Client: What are the target and the starting design, and how do they sit together?

Consultant: The target is a bacterial alpha/beta hydrolase: MAESVSVLYCPGLDGNAREMEPVVELLPDHVRVEPFYYPTLPRVSFEELARLIAIRLQERPGGRRLLAGCSFGGAVAQMVALLQPGCLDGLFLVVTFNHEAEAFASMLGRAAVKVLPDFVLRPVTRALARWKLAGGLDEESNERFLKSITSVDPRLLAARLAMLKGFDVRARLGEIKIPVDVVYSSDDPISASPAQLEGWKRLPEGRVSGVKGGHVAQRQAPEDIARLLLAWIERVTGAK

The starting binder is a nanobody: EVQLVESGGGLVQAGGSLRLSCVASGIGPNLDNMAWYRQPPGNERDWVATIFFGYTYYADSVKGRFTVSRDNAKNTLYLQMNSLEPEDTATYYCWDQKNFIWGQGTLVTVSS

Backbone model:
């Protein structure tokens, strides 16, 4: 009997874990992906999220403490590894970054969100997300992503974007001694940028793989991501 | 599928109290990451309160007057609103981050 494995998953900027469903549907029954649902708070820090996630990892009975994250959730997952050392046995990162991507730096700041009405913010947020984030996706996946990101409080999105301002863990990636697998998406201007790919070389136990797709590659390349996730689980659990 | 239904709104005089309910139905009965928002007439939806794994958080404008709570057996999130002011007049919505869904809203009118 295969041993049961559970992976805690940090979703992207909007907090929507359904983006991972196409991958999860391809996993064997003994592998579970459990979403971490971010608190609905107008202000939260990486320190606070890392503490909450570490608690969730410690609450799981036995086995390896496995954490995955996509996009914003990948930044959160890296910060968990750095701010809560020893709480993780493996890290799986999808379409994410090791320092602030330019796409996020050019989105609306918190000051604009505080003073503009939603009838301005929501269309502008949609347009920026389509321009900066949705590239390389098919139109159905783009519309699902855009619908998701515009259904969330824009002030909450702005708060999470503010967490990414100045985010840069490149100098600290060497502290992450556990196995880290990184999946970038070839048509994703965020994860496939040369600067991001160069940064991952600092991981002592890093492995970097590419898939074809855009920023939400879980819907465009779910088979490849499922295969890479299972290979990472085998790598961490030591299948010997 | 998860569905959220708010109730308990109505007309109340300033200084009065109301308790709002948000009944969750469908898969996922745990009410451990939910929020209350409100939309005043002619204005945007504003965050009011959040419950997160037993911790509670409040907007400054309602702190000390409003209390969020839950009854997991009934799959119901509550918002107890005391010392109501005319500025609290709004349609109140619950938000479920786990299921990524809004309720339909319930109207609260506070008369001066």
């Amino acid at each position: 009997m295969a041993e049961s494995v559970s992976v805690l998953y940090c979703p992207g900027l909007d907090g929507n874990a359904r983006e991972m469903e196409p991958v999860v549907e391809l996993l064997p029954d003994h592998v579970r992906v459990e979403p971490f649902y971010y608190p609905t708070l107008p202000r939260v820090s990486f320190e606070e999220l890392a503490r909450l996630i570490a608690i969730r990892l410690q609450e799981r009975p036995g086995g390896r403490r496995l954490l995955a994250g996509c996009s914003f959730g990948g930044a959160v997952a890296q910060m968990v590894a750095l701010l809560q050392p020893g709480c993780l046995d493996g890290l799986f990162l999808v379409v994410t970054f090791n320092h602030e991507a330019e796409a996020f730096a050019s989105m609306l700041g918190r000051a604009a969100v505080k003073v503009l009405p939603d009838f301005v913010l929501r269309p502008v947020t949609r347009a920026l997300a389509r321009w900066k984030l949705a590239g390389g996706l098919d139109e159905e996946s783009n519309e699902r992503f855009l619908k998701s990101i515009t259904s969330v409080d824009p002030r909450l999105l702005a708060a999470r974007l503010a967490m990414l301002k100045g985010f840069d863990v490149r100098a600290r990636l060497g502290e992450i001694k556990i196995p880290v697998d990184v999946v970038y998406s070839s048509d994703d201007p965020i994860s496939a940028s040369p600067a991001q790919l160069e940064g991952w070389k600092r991981l002592p136990e890093g492995r970097v793989s590419g898939v074809k797709g855009g920023h939400v590659a879980q819907r465009q390349a779910p088979e490849d991501i499922a295969r890479l996730l299972l290979a990472w689980i085998e790598r961490v659990t030591g299948a010997k | 599928e998860v569905q959220l239904v708010e109730s308990g709104g109505g007309l109340v005089q300033a200084g009065g109290s109301l308790r709002l309910s948000c009944v969750a139905s469908g898969i996922g009965p745990n009410l451990d990451n939910m929020a209350w928002y409100r939309q005043p007439p002619g204005n945007e939806r504003d965050w009011v309160a959040t419950i997160f794994f037993g911790y509670t958080y409040y907007a400054d404008s309602v702190k000390g007057r409003f209390t969020v709570s839950r009854d997991n057996a009934k799959n119901t999130l509550y918002l107890q609103m005391n010392s109501l002011e005319p500025e609290d007049t709004a349609t109140y919505y619950c938000w479920d981050q786990k299921n990524f869904i809004w309720g339909q809203g319930t109207l609260v009118t506070v008369s001066s």

Numbering runs sequentially along each chain, not by an antibody scheme. All structures and binding effects here come from computation rather than measurement. The binder's Ala35, Tyr37, Trp47, Thr50 and Trp95 gather around target Thr40, in a loop. Binder Phe52 lies against target Phe36, Pro39 and Leu52, while CDR3 reaches the target's Asp14 and Ser151.

Client: Does binding survive tryptophan 95 to glutamine intact?

Consultant: No, it is predicted to weaken. This CDR3 tryptophan rests against target Thr40, and with glutamine no reliable pose emerges. A smaller, polar side chain probably cannot replace the broad ring.

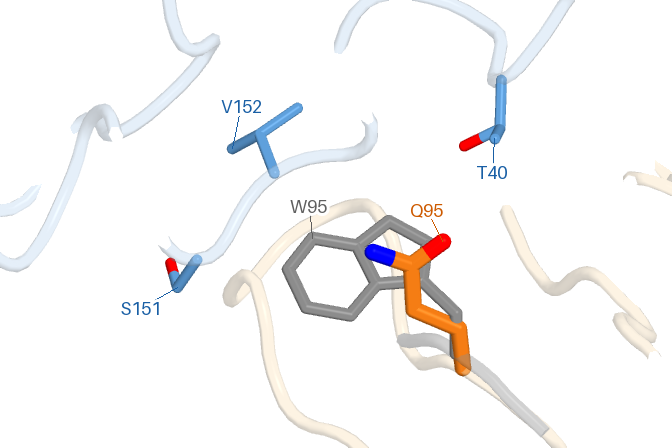
Tryptophan 95 to glutamine, overlaid on the earlier pose near target Thr40, with the old side chain gray, the new one orange and target residues blue. In every panel, a dashed line is a polar contact in that particular model; the discussion ignores those that don't recur across predictions.

Client: Does the phenylalanine 52 to arginine variant hold on as well as before?

Consultant: No, it is expected to hold less well. The CDR2 ring covers target Phe36, Pro39 and Leu52, whereas arginine leaves the placement uncertain. That greasy patch likely suits a flexible, charged side chain poorly.

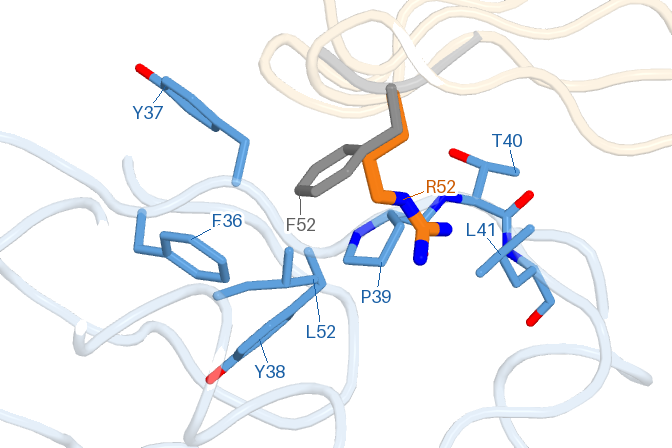
Phenylalanine 52 to arginine, overlaid on the earlier pose near target Phe36, Pro39 and Leu52.

Client: Is phenylalanine 100 to arginine an improvement?

Consultant: Yes, a predicted improvement, making it the best design so far. In CDR3, phenylalanine leans on a mostly polar patch that includes target Asp14, Asn16, Ser148 and Ser151. Arginine hydrogen-bonds to Ser151 and the backbones of Asp14 and Ser148. That probably suits the surface better, although binder Gln97 and Trp102 lose backbone bonds and Gln97 turns to target Thr40.

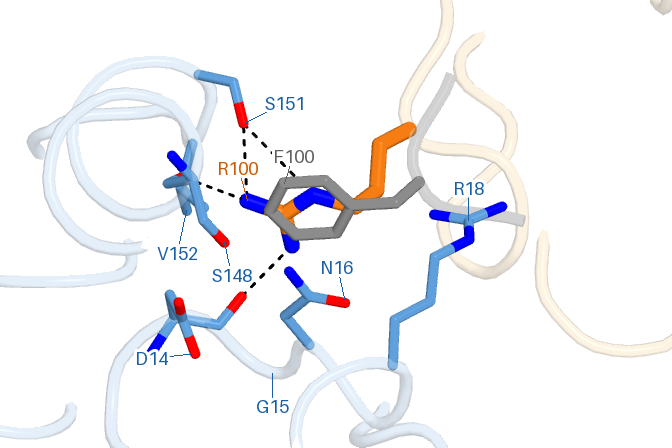
Phenylalanine 100 to arginine, beside target Asp14, Ser148 and Ser151.

Client: Does binding survive tyrosine 55 to aspartate?

Consultant: Yes, and it improves in the prediction, so the aspartate stays. The CDR2 tyrosine lies against target Leu52, while aspartate only grazes that residue and Arg51. Attraction to the arginine might help, but the contacts don't clearly explain the gain.

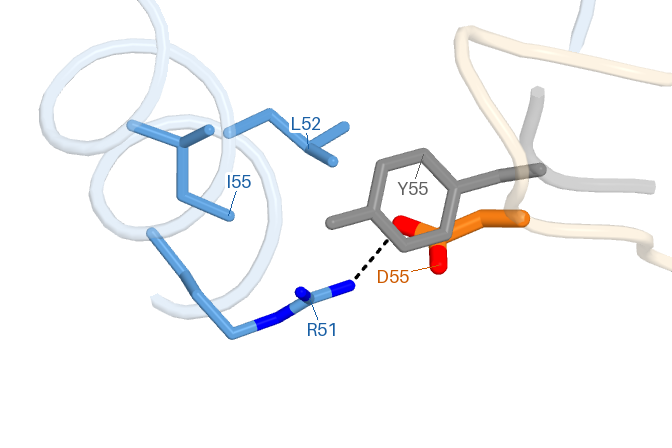
Tyrosine 55 to aspartate, near target Arg51 and Leu52.

Client: With phenylalanine 52 to aspartate, phenylalanine 53 to methionine and arginine 100 to lysine together, does it hold on as well?

Consultant: No, the computed hold is far weaker, with no dependable pose. The variant gives up the ring over target Phe36 and Pro39, the ring against target Arg56, and the arginine bonded to target Asp14 and Ser151. Charge at 52 is again a suspect, but no single mutation can be blamed.

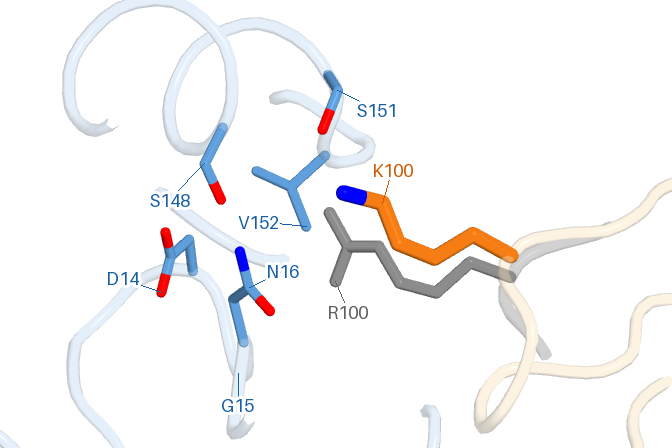
Arginine 100 to lysine, overlaid on the earlier pose near target Asp14 and Ser151.

Client: Is combining alanine 35 to lysine, glutamine 97 to tyrosine and arginine 100 to tyrosine an improvement?

Consultant: No, it is predicted to be a large step backward, and no convincing complex forms. Beforehand, binder Ala35 nestles against target Thr40, Gln97 hydrogen-bonds to it, and Arg100 bonds to the polar patch. Crowding around Thr40 is plausible, though the mutations' effects cannot be separated.

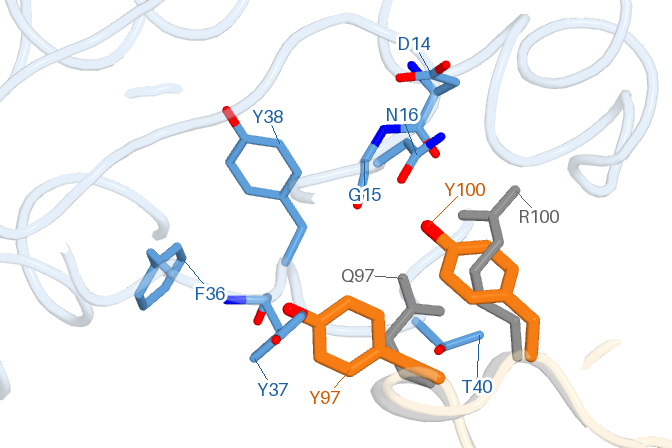
Glutamine 97 and arginine 100 to tyrosine, overlaid on the earlier pose near target Asp14, Tyr37 and Thr40.

Client: Does binding survive asparagine 33 to arginine intact?

Consultant: No, modelled binding weakens. This CDR1 asparagine hydrogen-bonds to the backbone of target Tyr37. Arginine finds no lasting partner and the binder sits differently, suggesting it is too long for the spot.

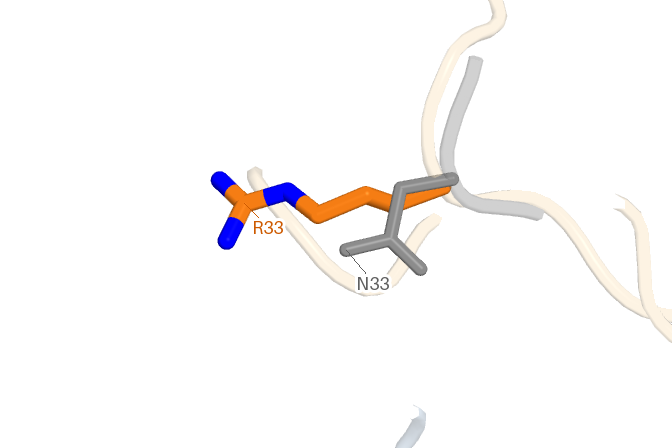
Asparagine 33 to arginine, with the old binder laid onto the new pose and no target residue near enough to draw.

Client: Does the glutamine 97 to glutamate variant hold on as well as before?

Consultant: Yes, about as well by prediction. These similarly shaped side chains both hydrogen-bond to target Thr40, so the charge seems to matter little. The best design so far keeps glutamine.

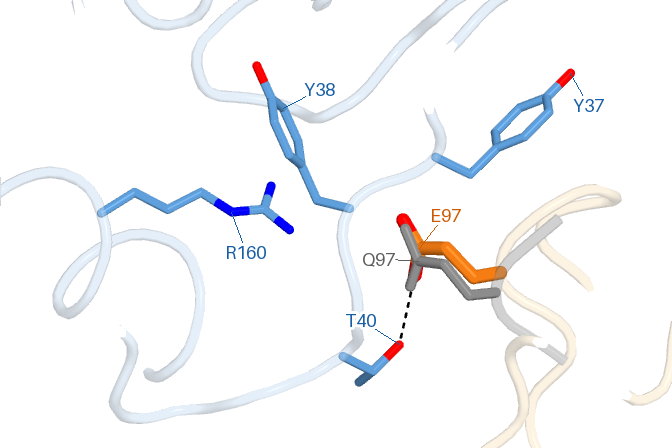
Glutamine 97 to glutamate, beside target Tyr37 and Thr40.

Client: Are asparagine 33 to serine, phenylalanine 52 to histidine and phenylalanine 53 to tyrosine an improvement together?

Consultant: Yes, a computed improvement, and all three carry forward. Serine bonds to the backbone of target Tyr38 instead of Tyr37. Histidine leaves target Leu52 but still covers Phe36 and Pro39, and adds a bond to the Tyr37 backbone. Tyrosine keeps the contact with target Arg56, and binder Gln97 switches from target Thr40 to the Gly15 backbone. A ring that also hydrogen-bonds may help, but the credit belongs to the set.

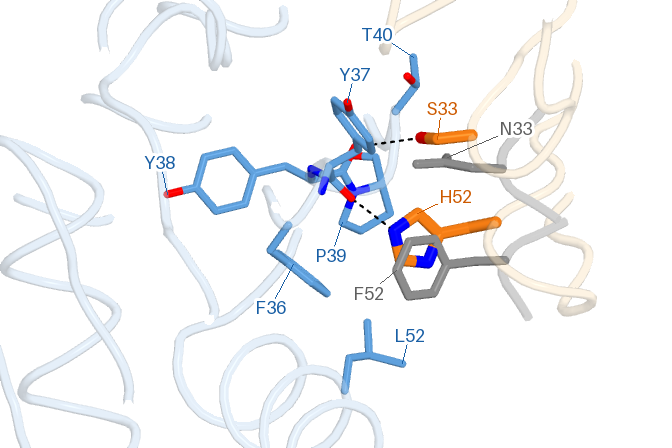
Phenylalanine 52 to histidine and asparagine 33 to serine, beside target Phe36, Tyr37, Tyr38 and Pro39.

Client: Does binding survive changing serine 33 back to asparagine?

Consultant: Yes, and it is expected to improve, so asparagine stays. It trades serine's backbone bond for contact with target Tyr37. Binder Gln97 loses its bond to Gly15, but Tyr53 now touches target Phe36 and bonds to the Tyr37 backbone. The previous gain therefore probably comes from the CDR2 pair rather than the serine.

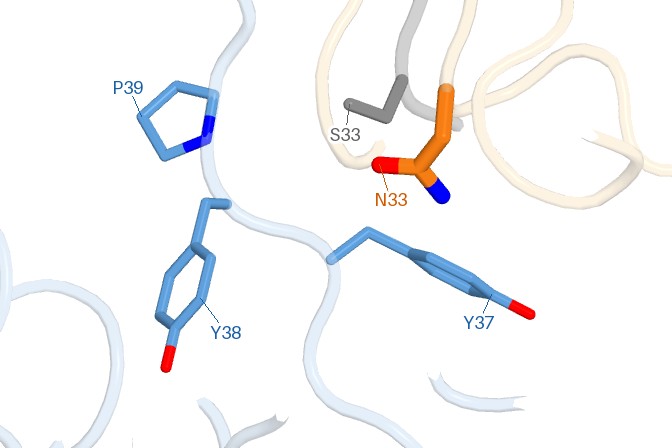
Serine 33 to asparagine, beside target Tyr37, Tyr38 and Pro39.

Client: With lysine 98 to glutamate and arginine 100 to glutamine, does it hold on as well?

Consultant: Yes, and even better in the model, making this the best design so far. Either residue at 98 lies against target Tyr37. Like arginine, glutamine touches target Asn16 and bonds to Ser148 and the Asp14 backbone, though it misses the Ser148 backbone. Position 100 apparently needs no positive charge, but the contacts neither explain the gain nor assign it to one mutation.

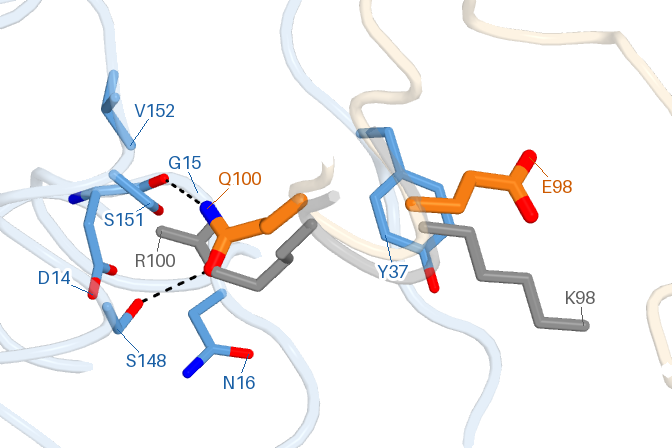
Lysine 98 to glutamate and arginine 100 to glutamine, near target Asp14, Asn16, Tyr37 and Ser148.

Client: Is histidine 52 to glutamine an improvement?

Consultant: No, it is a predicted step backward. Glutamine preserves the bond to the target's Tyr37 backbone and the contact with Pro39, but loses Phe36. Hydrogen bonding alone seems insufficient without a ring.

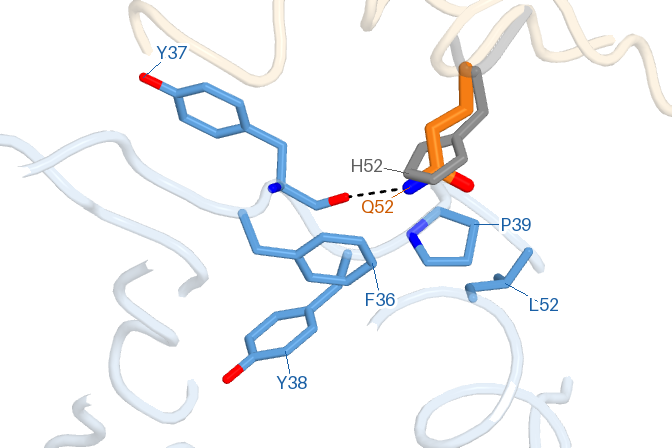
Histidine 52 to glutamine, beside target Phe36, Tyr37 and Pro39.

Client: Does binding survive threonine 50 to lysine intact?

Consultant: No, predicted binding weakens sharply. This CDR2 threonine fits against target Thr40 and bonds to its backbone. Lysine yields no trustworthy pose, probably because a long, charged side chain cannot fit there.

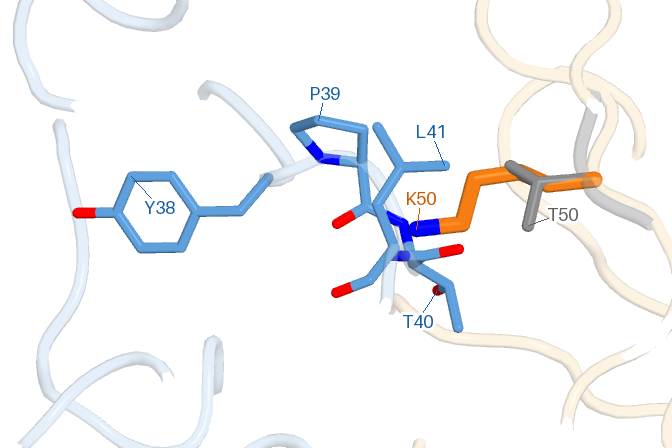
Threonine 50 to lysine, overlaid on the earlier pose near target Thr40 and Leu41.

Client: With tyrosine 53 to alanine and glutamate 98 to aspartate, does it hold on as well as before?

Consultant: No, it is expected to hold far less well. Aspartate still touches target Tyr37, but alanine gives up the tyrosine's contacts with target Phe36, Arg56 and the Tyr37 backbone. Binder His52 also slips off Phe36. The missing ring is the likelier cause, though neither mutation is isolated.

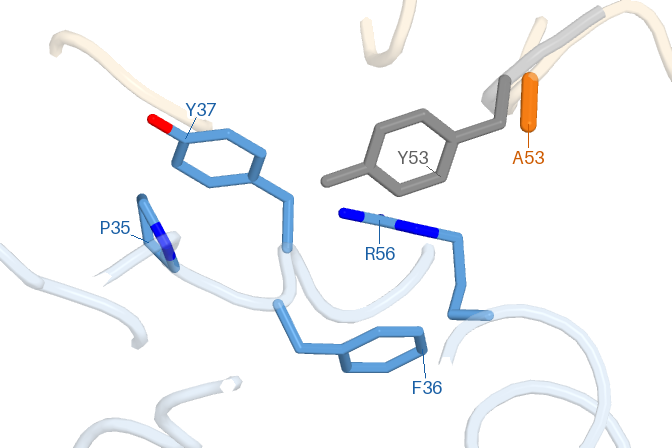
Tyrosine 53 to alanine, near target Phe36, Tyr37 and Arg56.

Client: Which design comes out best overall?

Consultant: The one carrying His52, Tyr53, Asp55, Glu98 and Gln100, with Asn33 restored. It has a confidently modelled interface and is predicted to bind far better than the start: EVQLVESGGGLVQAGGSLRLSCVASGIGPNLDNMAWYRQPPGNERDWVATIHYGDTYYADSVKGRFTVSRDNAKNTLYLQMNSLEPEDTATYYCWDQENQIWGQGTLVTVSS

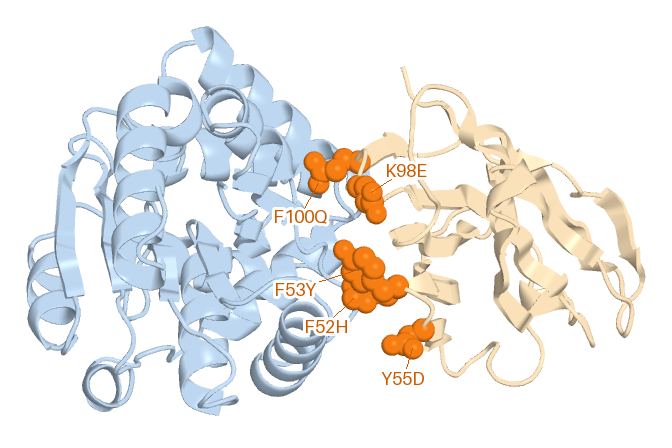
The final complex, with the target pale blue, the binder pale orange and side chains that differ from the start as orange spheres.

Client: What does this target want from a binder?

Consultant: The predictions favor a close fit around the target's Phe36 to Pro42 stretch, with tryptophan at binder position 95, threonine at 50 and probably a small residue at 35. They favor rings that also hydrogen-bond at 52 and 53, asparagine at 33, and a polar hydrogen-bond donor at 100. Aspartate is preferred to tyrosine at 55, while 97 tolerates glutamine or glutamate. They disfavor long, positively charged side chains at 33, 50 and 52, and removing the rings at 52, 95 and probably 53.